Interviewer: The target is a YbaK/aminoacyl-tRNA synthetase-associated domain-containing protein from unclassified Candidatus Gracilibacteria: MQRIFDKLDELKINYKNFSHNPTFTCAEARNVEIPGKRVKSLLLNNKSKLKFFMIVLEDEKRLDVKKLQKMLGEAKLSFMSGDLIFEKTGVEIGHISPFALINNLEKDIKVIFDLELKDEEVGFHPLRNDNTVVLNLGSMEIFLKDLNIEYFYLEL

The starting binder is a nanobody, numbered sequentially along its chain: QVQLVESGGGLVQPGGSLRLSCAASGFRFRNYGMSWVRQAPGEGFEWVSSIFPEGQVLDGDSAKGRFTTSRDDAKNTLYLQMSNLQPEDTGVYYCATNDGGDDIEDARSWGQGTQVTVSS

The two are predicted to dock like this:
Amino acid sequence: MQRIFDKLDELKINYKNFSHNPTFTCAEARNVEIPGKRVKSLLLNNKSKLKFFMIVLEDEKRLDVKKLQKMLGEAKLSFMSGDLIFEKTGVEIGHISPFALINNLEKDIKVIFDLELKDEEVGFHPLRNDNTVVLNLGSMEIFLKDLNIEYFYLEL
Amino acid sequence: QVQLVESGGGLVQPGGSLRLSCAASGFRFRNYGMSWVRQAPGEGFEWVSSIFPEGQVLDGDSAKGRFTTSRDDAKNTLYLQMSNLQPEDTGVYYCATNDGGDDIEDARSWGQGTQVTVSS
Repeated sequence: MQRIFDKLDELKINYKNFSHNPTFTCAEARNVEIPGKRVKSLLLNNKSKLKFFMIVLEDEKRLDVKKLQKMLGEAKLSFMSGDLIFEKTGVEIGHISPFALINNLEKDIKVIFDLELKDEEVGFHPLRNDNTVVLNLGSMEIFLKDLNIEYFYLEL
Repeated sequence: QVQLVESGGGLVQPGGSLRLSCAASGFRFRNYGMSWVRQAPGEGFEWVSSIFPEGQVLDGDSAKGRFTTSRDDAKNTLYLQMSNLQPEDTGVYYCATNDGGDDIEDARSWGQGTQVTVSS
């Protein structure tokens, strides 16, 4: 977690971090005023397992995998297992966000943001699910560029 | 060793409901996708649905609008809530670990199945 804060400070990115209780109830989490859009980060691979994608979209939205396959020119996209996610990012399911790509040494995961999130304030877990970092999505782009991680916007 | 044990099947009238369960052990359940697959008498296997660790569900055509797939990672249990059952839903329902997709070929380790019979 501190590695994320140190990197954001190095990049002079404005952010707010909120500590909260990660484990007890959705009602308790909703009683904490955390600004910004709630998102989820889904990790997929293609059939050959040579291409990897992190899809960032609103928490309640369902990813249309068939639509995404057509947009990316892939015959099949599959959700990554928790074991492969840990191998590539060093984090467990539930802790995943674009911040986890600080540990993706191969730089082989491409990030796809839902276009509706462009320029929004968005909350992301800083490698821990008991904290949320809120920042403008443009600041996340700066973070990813510093890591040499590719990213795109698509209408999901 | 992966073990998957289905339960909750039985005889039900058309229009009825059943809830199937799959108890899983021998692997880190929360890290893997899971599927429901069924086989009607004298037919091949049909993929019913898949659910993935982050909670996204992919439904097959037979499941859309009638079946709800869920998981309880604390209990290592996969569920299929079936409603508005029809005679063509009769078959053996299997729980399987899933290699990330929406295809019968993505099912890896299989349970022994539970019989669902829809009959007037």

How does it sit?

Designer: All three CDR loops take part. CDR1 meets the target's Gly82, Asp83 and Glu92, while CDR2 covers its hydrophobic Leu42, Phe79 and Ile93. CDR3 binds the backbone of target Phe79 and forms salt bridges with target Lys66 and Lys76. The structures and binding effects, however believable, are computed rather than measured. Each mutant is compared with the reference, the best design so far.

Interviewer: What about phenylalanine 52 to alanine, with aspartate 103 to asparagine?

Designer: Phe52 in CDR2 rests against target Phe79, and Asp103 in CDR3 only grazes target Lys76. Predicted affinity decreases sharply, and no reliable pose emerges. Losing the aromatic contact is a plausible cause, but the mutations are not separated.

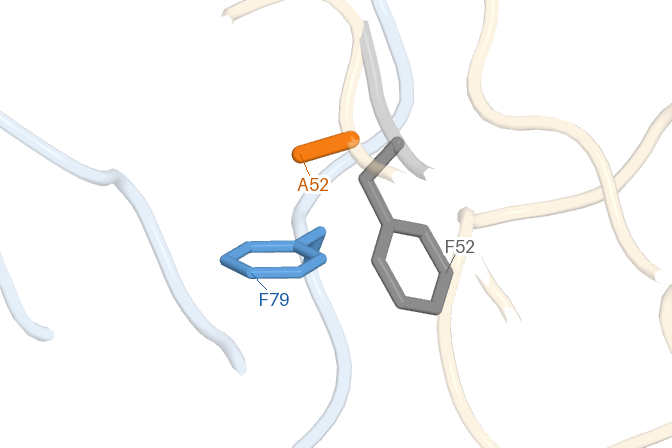
Phenylalanine 52 to alanine near target Phe79, with the old side chain gray, the new one orange and target residues blue. In every panel, a dashed line is a polar contact in that particular model; the text follows the consensus of the predictions, so the two can differ.

Interviewer: And glutamine 56 to glutamate?

Designer: Gln56 in CDR2 touches target Leu63 and Phe79 and hydrogen-bonds to the Leu63 backbone. Predicted binding is improved, so this becomes the reference. Glu56 keeps that bond and the Phe79 contact, reaches target Leu42 and forms a salt bridge with target Lys40. Binder Glu54 also gains target Ile96. Adding a complementary charge with little change in shape probably explains the gain.

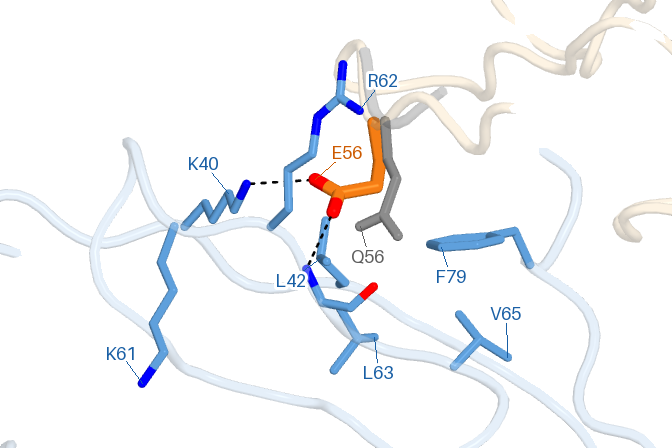
Glutamine 56 to glutamate, with target Lys40, Leu42, Leu63 and Phe79.

Interviewer: How about phenylalanine 52 to tyrosine plus glycine 100 to asparagine?

Designer: Phe52 contacts the target's Phe79, and Gly100 in CDR3 makes a backbone-to-backbone hydrogen bond with that same residue. The pair is predicted to be strongly deleterious. The mutant has no dependable pose to inspect. Either the added hydroxyl or the new side chain could crowd this spot.

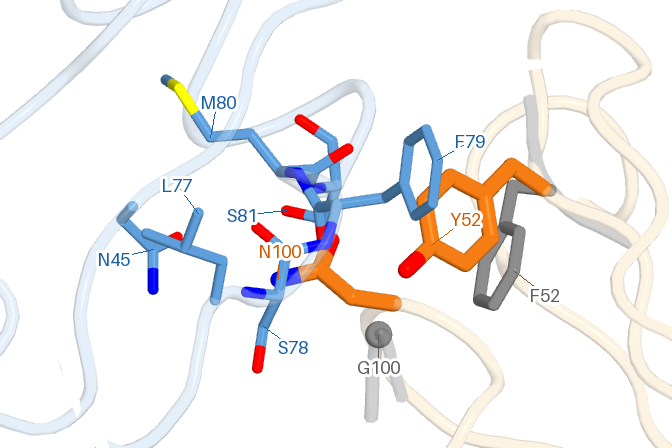
Phenylalanine 52 to tyrosine and glycine 100 to asparagine, laid onto the reference pose near target Ser78, Phe79 and Met80.

Interviewer: What does leucine 58 to arginine do?

Designer: Leu58 in CDR2 lies against target Val65 and Phe79. This mutation is expected to reduce affinity. Arg58 retains Phe79 and bonds to the backbone of target Leu63, but brings its positive charge close to target Arg62. Binder Glu56 loses its own Leu63 bond, and binder Glu54 loses target Ile96. Charge repulsion is a likely contributor.

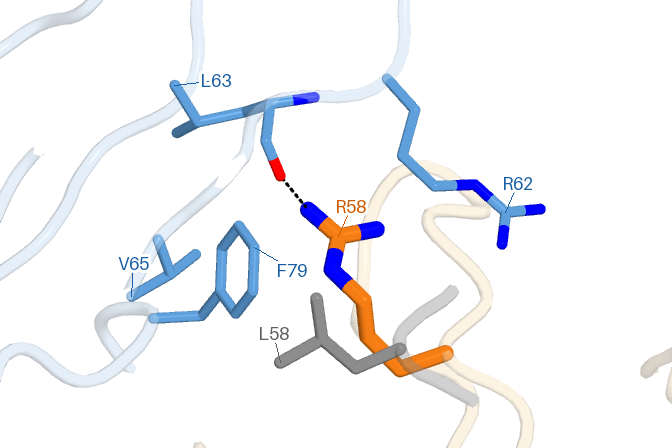
Leucine 58 to arginine, with target Arg62, Leu63, Val65 and Phe79.

Interviewer: Take tyrosine 32 to serine together with valine 57 to isoleucine.

Designer: Tyr32 in CDR1 touches target Ser81 and Asp83, hydrogen-bonding to the latter. Val57 in CDR2 just brushes target Arg62. Predicted affinity increases, and both mutations join the reference. Ser32 makes no lasting target contact, and Ile57 remains marginal. The contacts don't explain the gain, and neither mutation can be credited alone.

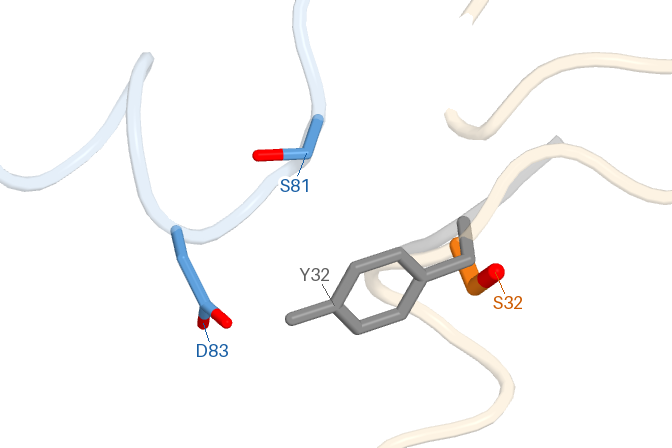
Tyrosine 32 to serine, with target Ser81 and Asp83.

Interviewer: What happens with glutamate 54 to glutamine?

Designer: Glu54 in CDR2 sits against target Ile93 and Ile96 and bonds to the backbone of target Gly94. The mutation is predicted to be beneficial and is carried forward. Gln54 settles among the target's Leu42, Leu43 and Ile85, hydrogen-bonding to the backbones of its Leu43 and Met80, although binder Glu56 gives up its Leu63 bond. A neutral amide is easier to bury than a carboxylate and can both donate and accept hydrogen bonds, which probably suits this pocket.

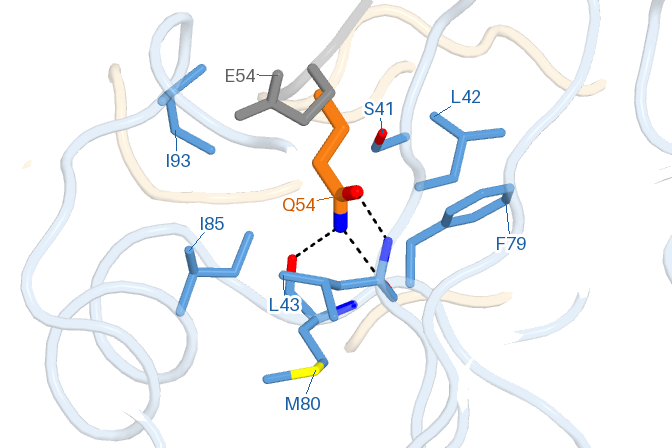
Glutamate 54 to glutamine, with target Leu42, Leu43, Met80, Ile85 and Ile93.

Interviewer: And arginine 30 to asparagine with glutamine 54 to isoleucine?

Designer: Arg30 in CDR1 hardly reaches target Glu92, while Gln54 holds the pocket just described. Predicted binding is greatly reduced. Asn30 has no stable contact, and Ile54 touches target Leu42 and Ile93 without the backbone bonds. Binder Asn31 also stops packing against target Asp83. Binder Glu56 regains its Leu63 bond and binder Asp103 pairs with target Lys76, apparently too little to compensate. I suspect the missing amide, though Asn30 may contribute.

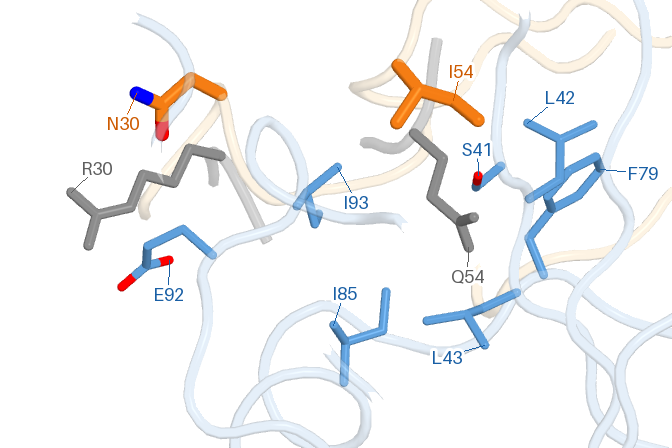
Arginine 30 to asparagine and glutamine 54 to isoleucine, with target Leu42, Leu43, Glu92 and Ile93.

Interviewer: How does glutamate 56 to tyrosine fare?

Designer: Glu56 pairs with target Lys40 and contacts target Leu42 and Phe79. Predicted affinity decreases. Tyr56 keeps both hydrophobic contacts and adds target Arg62 and Leu63, including a bond to the Leu63 backbone. However, the salt bridge goes, and binder Leu58 loses Phe79. Charge seems to be worth more here than extra surface.

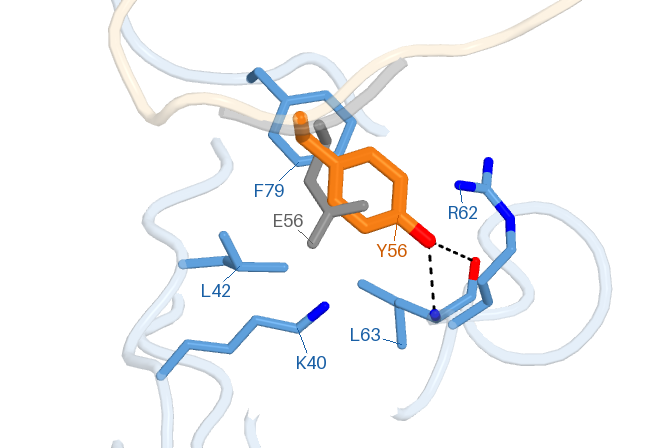
Glutamate 56 to tyrosine, with target Lys40, Leu42, Arg62, Leu63 and Phe79.

Interviewer: What about glycine 100 to isoleucine?

Designer: Gly100 supplies the backbone bond to target Phe79. A large loss of affinity is predicted. The bond disappears, and Ile100 lies against target Lys47 and Lys76 instead. Binder Asp99 picks up target Lys49 and Ser78, while binder Asp102 replaces Asp106 as the partner of Lys76. This rearrangement suggests that the side chain cannot fit where glycine sits.

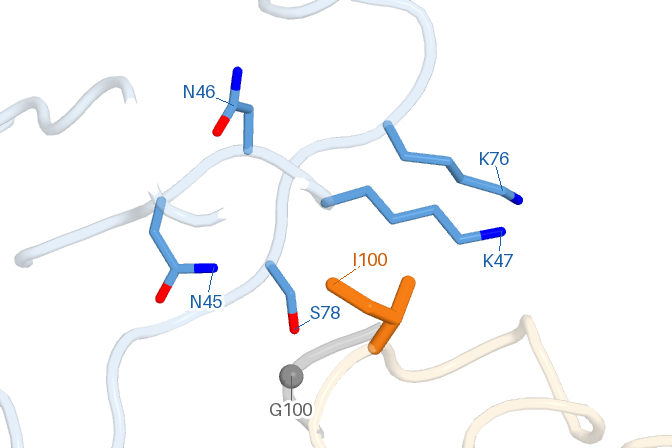
Glycine 100 to isoleucine, with the old binder laid onto the new pose near target Lys47, Lys76 and Ser78.

Interviewer: And phenylalanine 52 to isoleucine?

Designer: Phe52 leans on target Phe79. Predicted binding is reduced. Ile52 still touches that residue, so the partner is unchanged. Presumably a branched aliphatic group fits against the ring less well than another ring does.

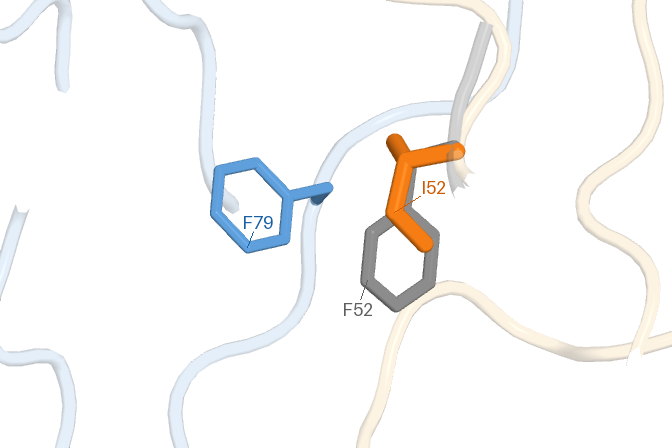
Phenylalanine 52 to isoleucine beside target Phe79.

Interviewer: What comes of glycine 100 to leucine?

Designer: Again the starting point is glycine's backbone bond with target Phe79. Leucine is expected to reduce affinity markedly. It touches target Lys47 and makes a backbone bond to target Lys76, which also gains a salt bridge with binder Asp102. The Phe79 bond is gone, so moving the branch farther along the side chain appears not to relieve the crowding.

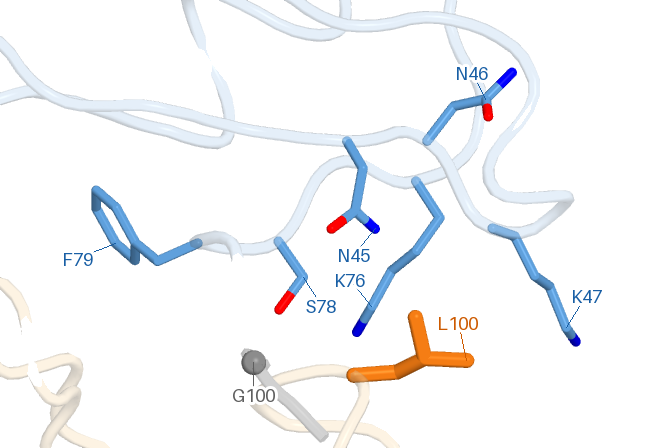
Glycine 100 to leucine, with target Lys47, Lys76 and Phe79.

Interviewer: How about aspartate 106 to tryptophan?

Designer: Asp106 in CDR3 forms a salt bridge with Lys76 on a target loop. The mutation is predicted to be highly deleterious. Trp106 rests against target Lys76 and Ser78 but offers no negative charge. Losing the ion pair probably matters, and the added bulk may too.

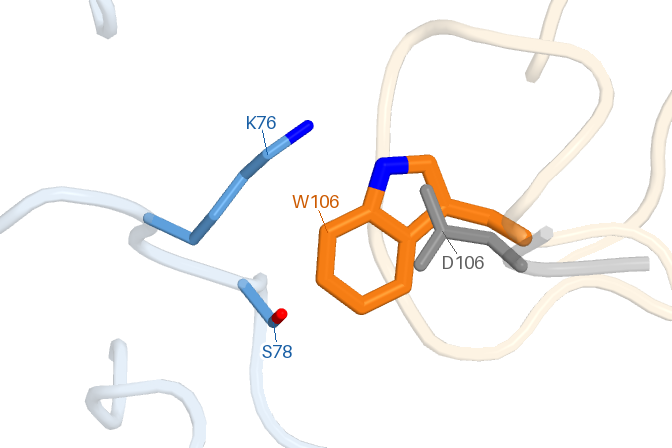
Aspartate 106 to tryptophan, with target Lys76 and Ser78.

Interviewer: Consider glutamine 54 to valine with isoleucine 57 to threonine.

Designer: Gln54 bonds to the backbones of target Leu43 and Met80, while Ile57 skims target Arg62. Predicted affinity decreases steeply. Val54 contacts target Leu42 and Ile93 and lacks both bonds. Thr57 makes a backbone bond with Arg62, and binder Asp59 forms a salt bridge with it. Valine isn't isolated, but the resemblance to the Ile54 mutant suggests that hydrophobic contact alone does not satisfy the pocket.

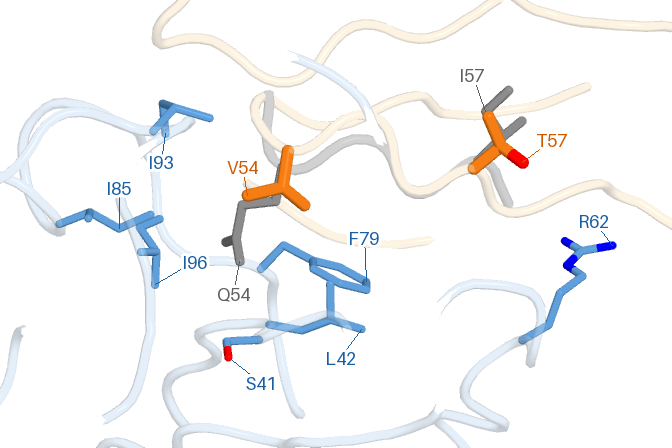
Glutamine 54 to valine and isoleucine 57 to threonine, with target Leu42, Arg62 and Ile93.

Interviewer: And proline 53 to threonine?

Designer: Pro53 in CDR2 sits against target Ile93. Predicted binding is much reduced. Thr53 keeps that contact, but binder Arg28 loses the salt bridge it makes with target Asp83 in the reference. Proline restricts the backbone, so it may hold the loop in a shape that supports nearby contacts.

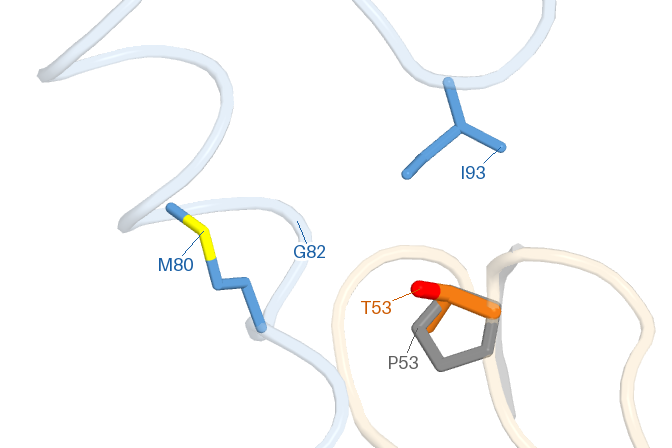
Proline 53 to threonine, with target Met80, Gly82 and Ile93.

Interviewer: What does glycine 100 to glutamine do?

Designer: Gly100 pairs with the backbone of target Phe79, on a strand. Here predicted affinity falls substantially. Gln100 touches the neighboring target Ser78 and makes its backbone bond there instead. Polar and hydrophobic replacements alike lose the Phe79 bond, which points to a need for glycine's small size or backbone freedom.

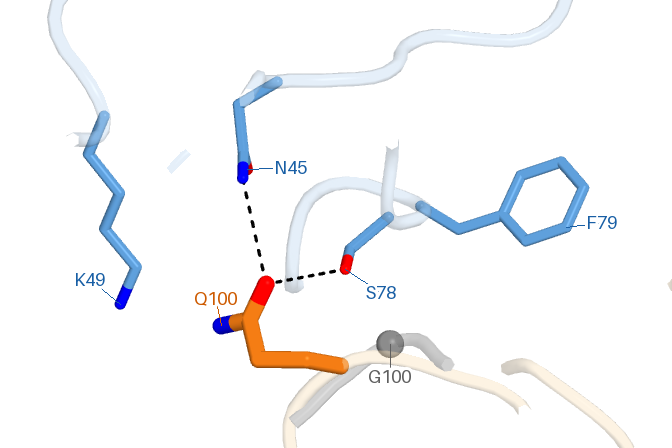
Glycine 100 to glutamine, with target Ser78 and Phe79.

Interviewer: And glutamine 54 to glutamate with glutamate 56 to glutamine?

Designer: Gln54 occupies the pocket by target Leu43, and Glu56 pairs with target Lys40. The swap is expected to reduce affinity severely. Glu54 returns to target Ile93, Gly94 and Ile96, while Gln56 keeps only target Phe79. Binder Asn31 loses its packing against target Asp83, though binder Arg30 gains Ile93 and binder Asp59 pairs with target Arg62. Net charge is unchanged, so its placement seems to be what counts, as the earlier single mutations suggest.

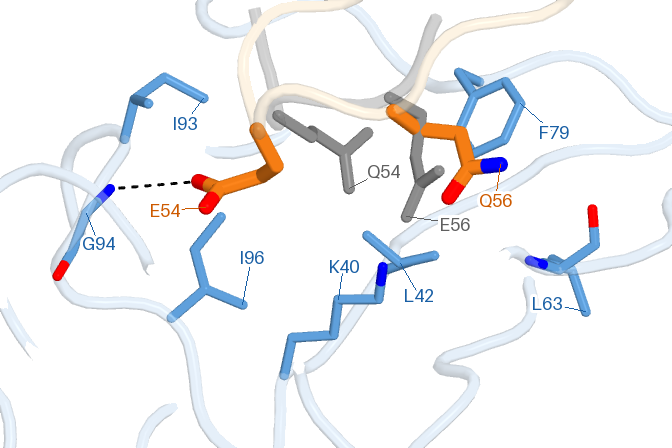
Glutamine 54 to glutamate and glutamate 56 to glutamine, with target Lys40, Leu42, Phe79 and Ile93.

Interviewer: Which design is best overall?

Designer: The one combining tyrosine 32 to serine, glutamate 54 to glutamine, glutamine 56 to glutamate and valine 57 to isoleucine. Its predicted binding is greatly improved over the start, and its interface is modelled with confidence.

Its sequence is: QVQLVESGGGLVQPGGSLRLSCAASGFRFRNSGMSWVRQAPGEGFEWVSSIFPQGEILDGDSAKGRFTTSRDDAKNTLYLQMSNLQPEDTGVYYCATNDGGDDIEDARSWGQGTQVTVSS

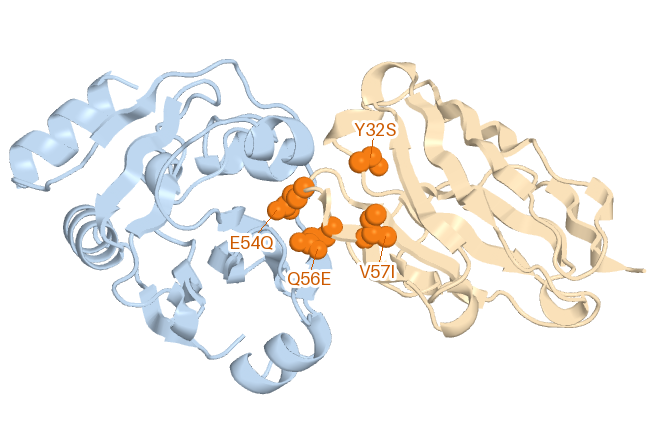
The final complex, with the target pale blue, the binder pale orange and side chains that differ from the start as orange spheres.

Interviewer: So what does this target want from a binder?

Designer: The predictions favor an interface built around target Phe79, with binder Phe52 and Leu58 against it and Gly100 bonded to its backbone. They favor a neutral amide at binder position 54 for the backbones of target Leu43 and Met80, with rigid Pro53 next door. Acidic side chains at binder positions 56 and 106 suit target Lys40 and Lys76, while binder Arg28 and Asn31 hold the helix bearing target Gly82 and Asp83.

On the binder, they argue against a side chain at 100, an acidic or purely hydrophobic residue at 54, a positive charge at 58, and trading the salt bridges at 56 or 106 for aromatic bulk.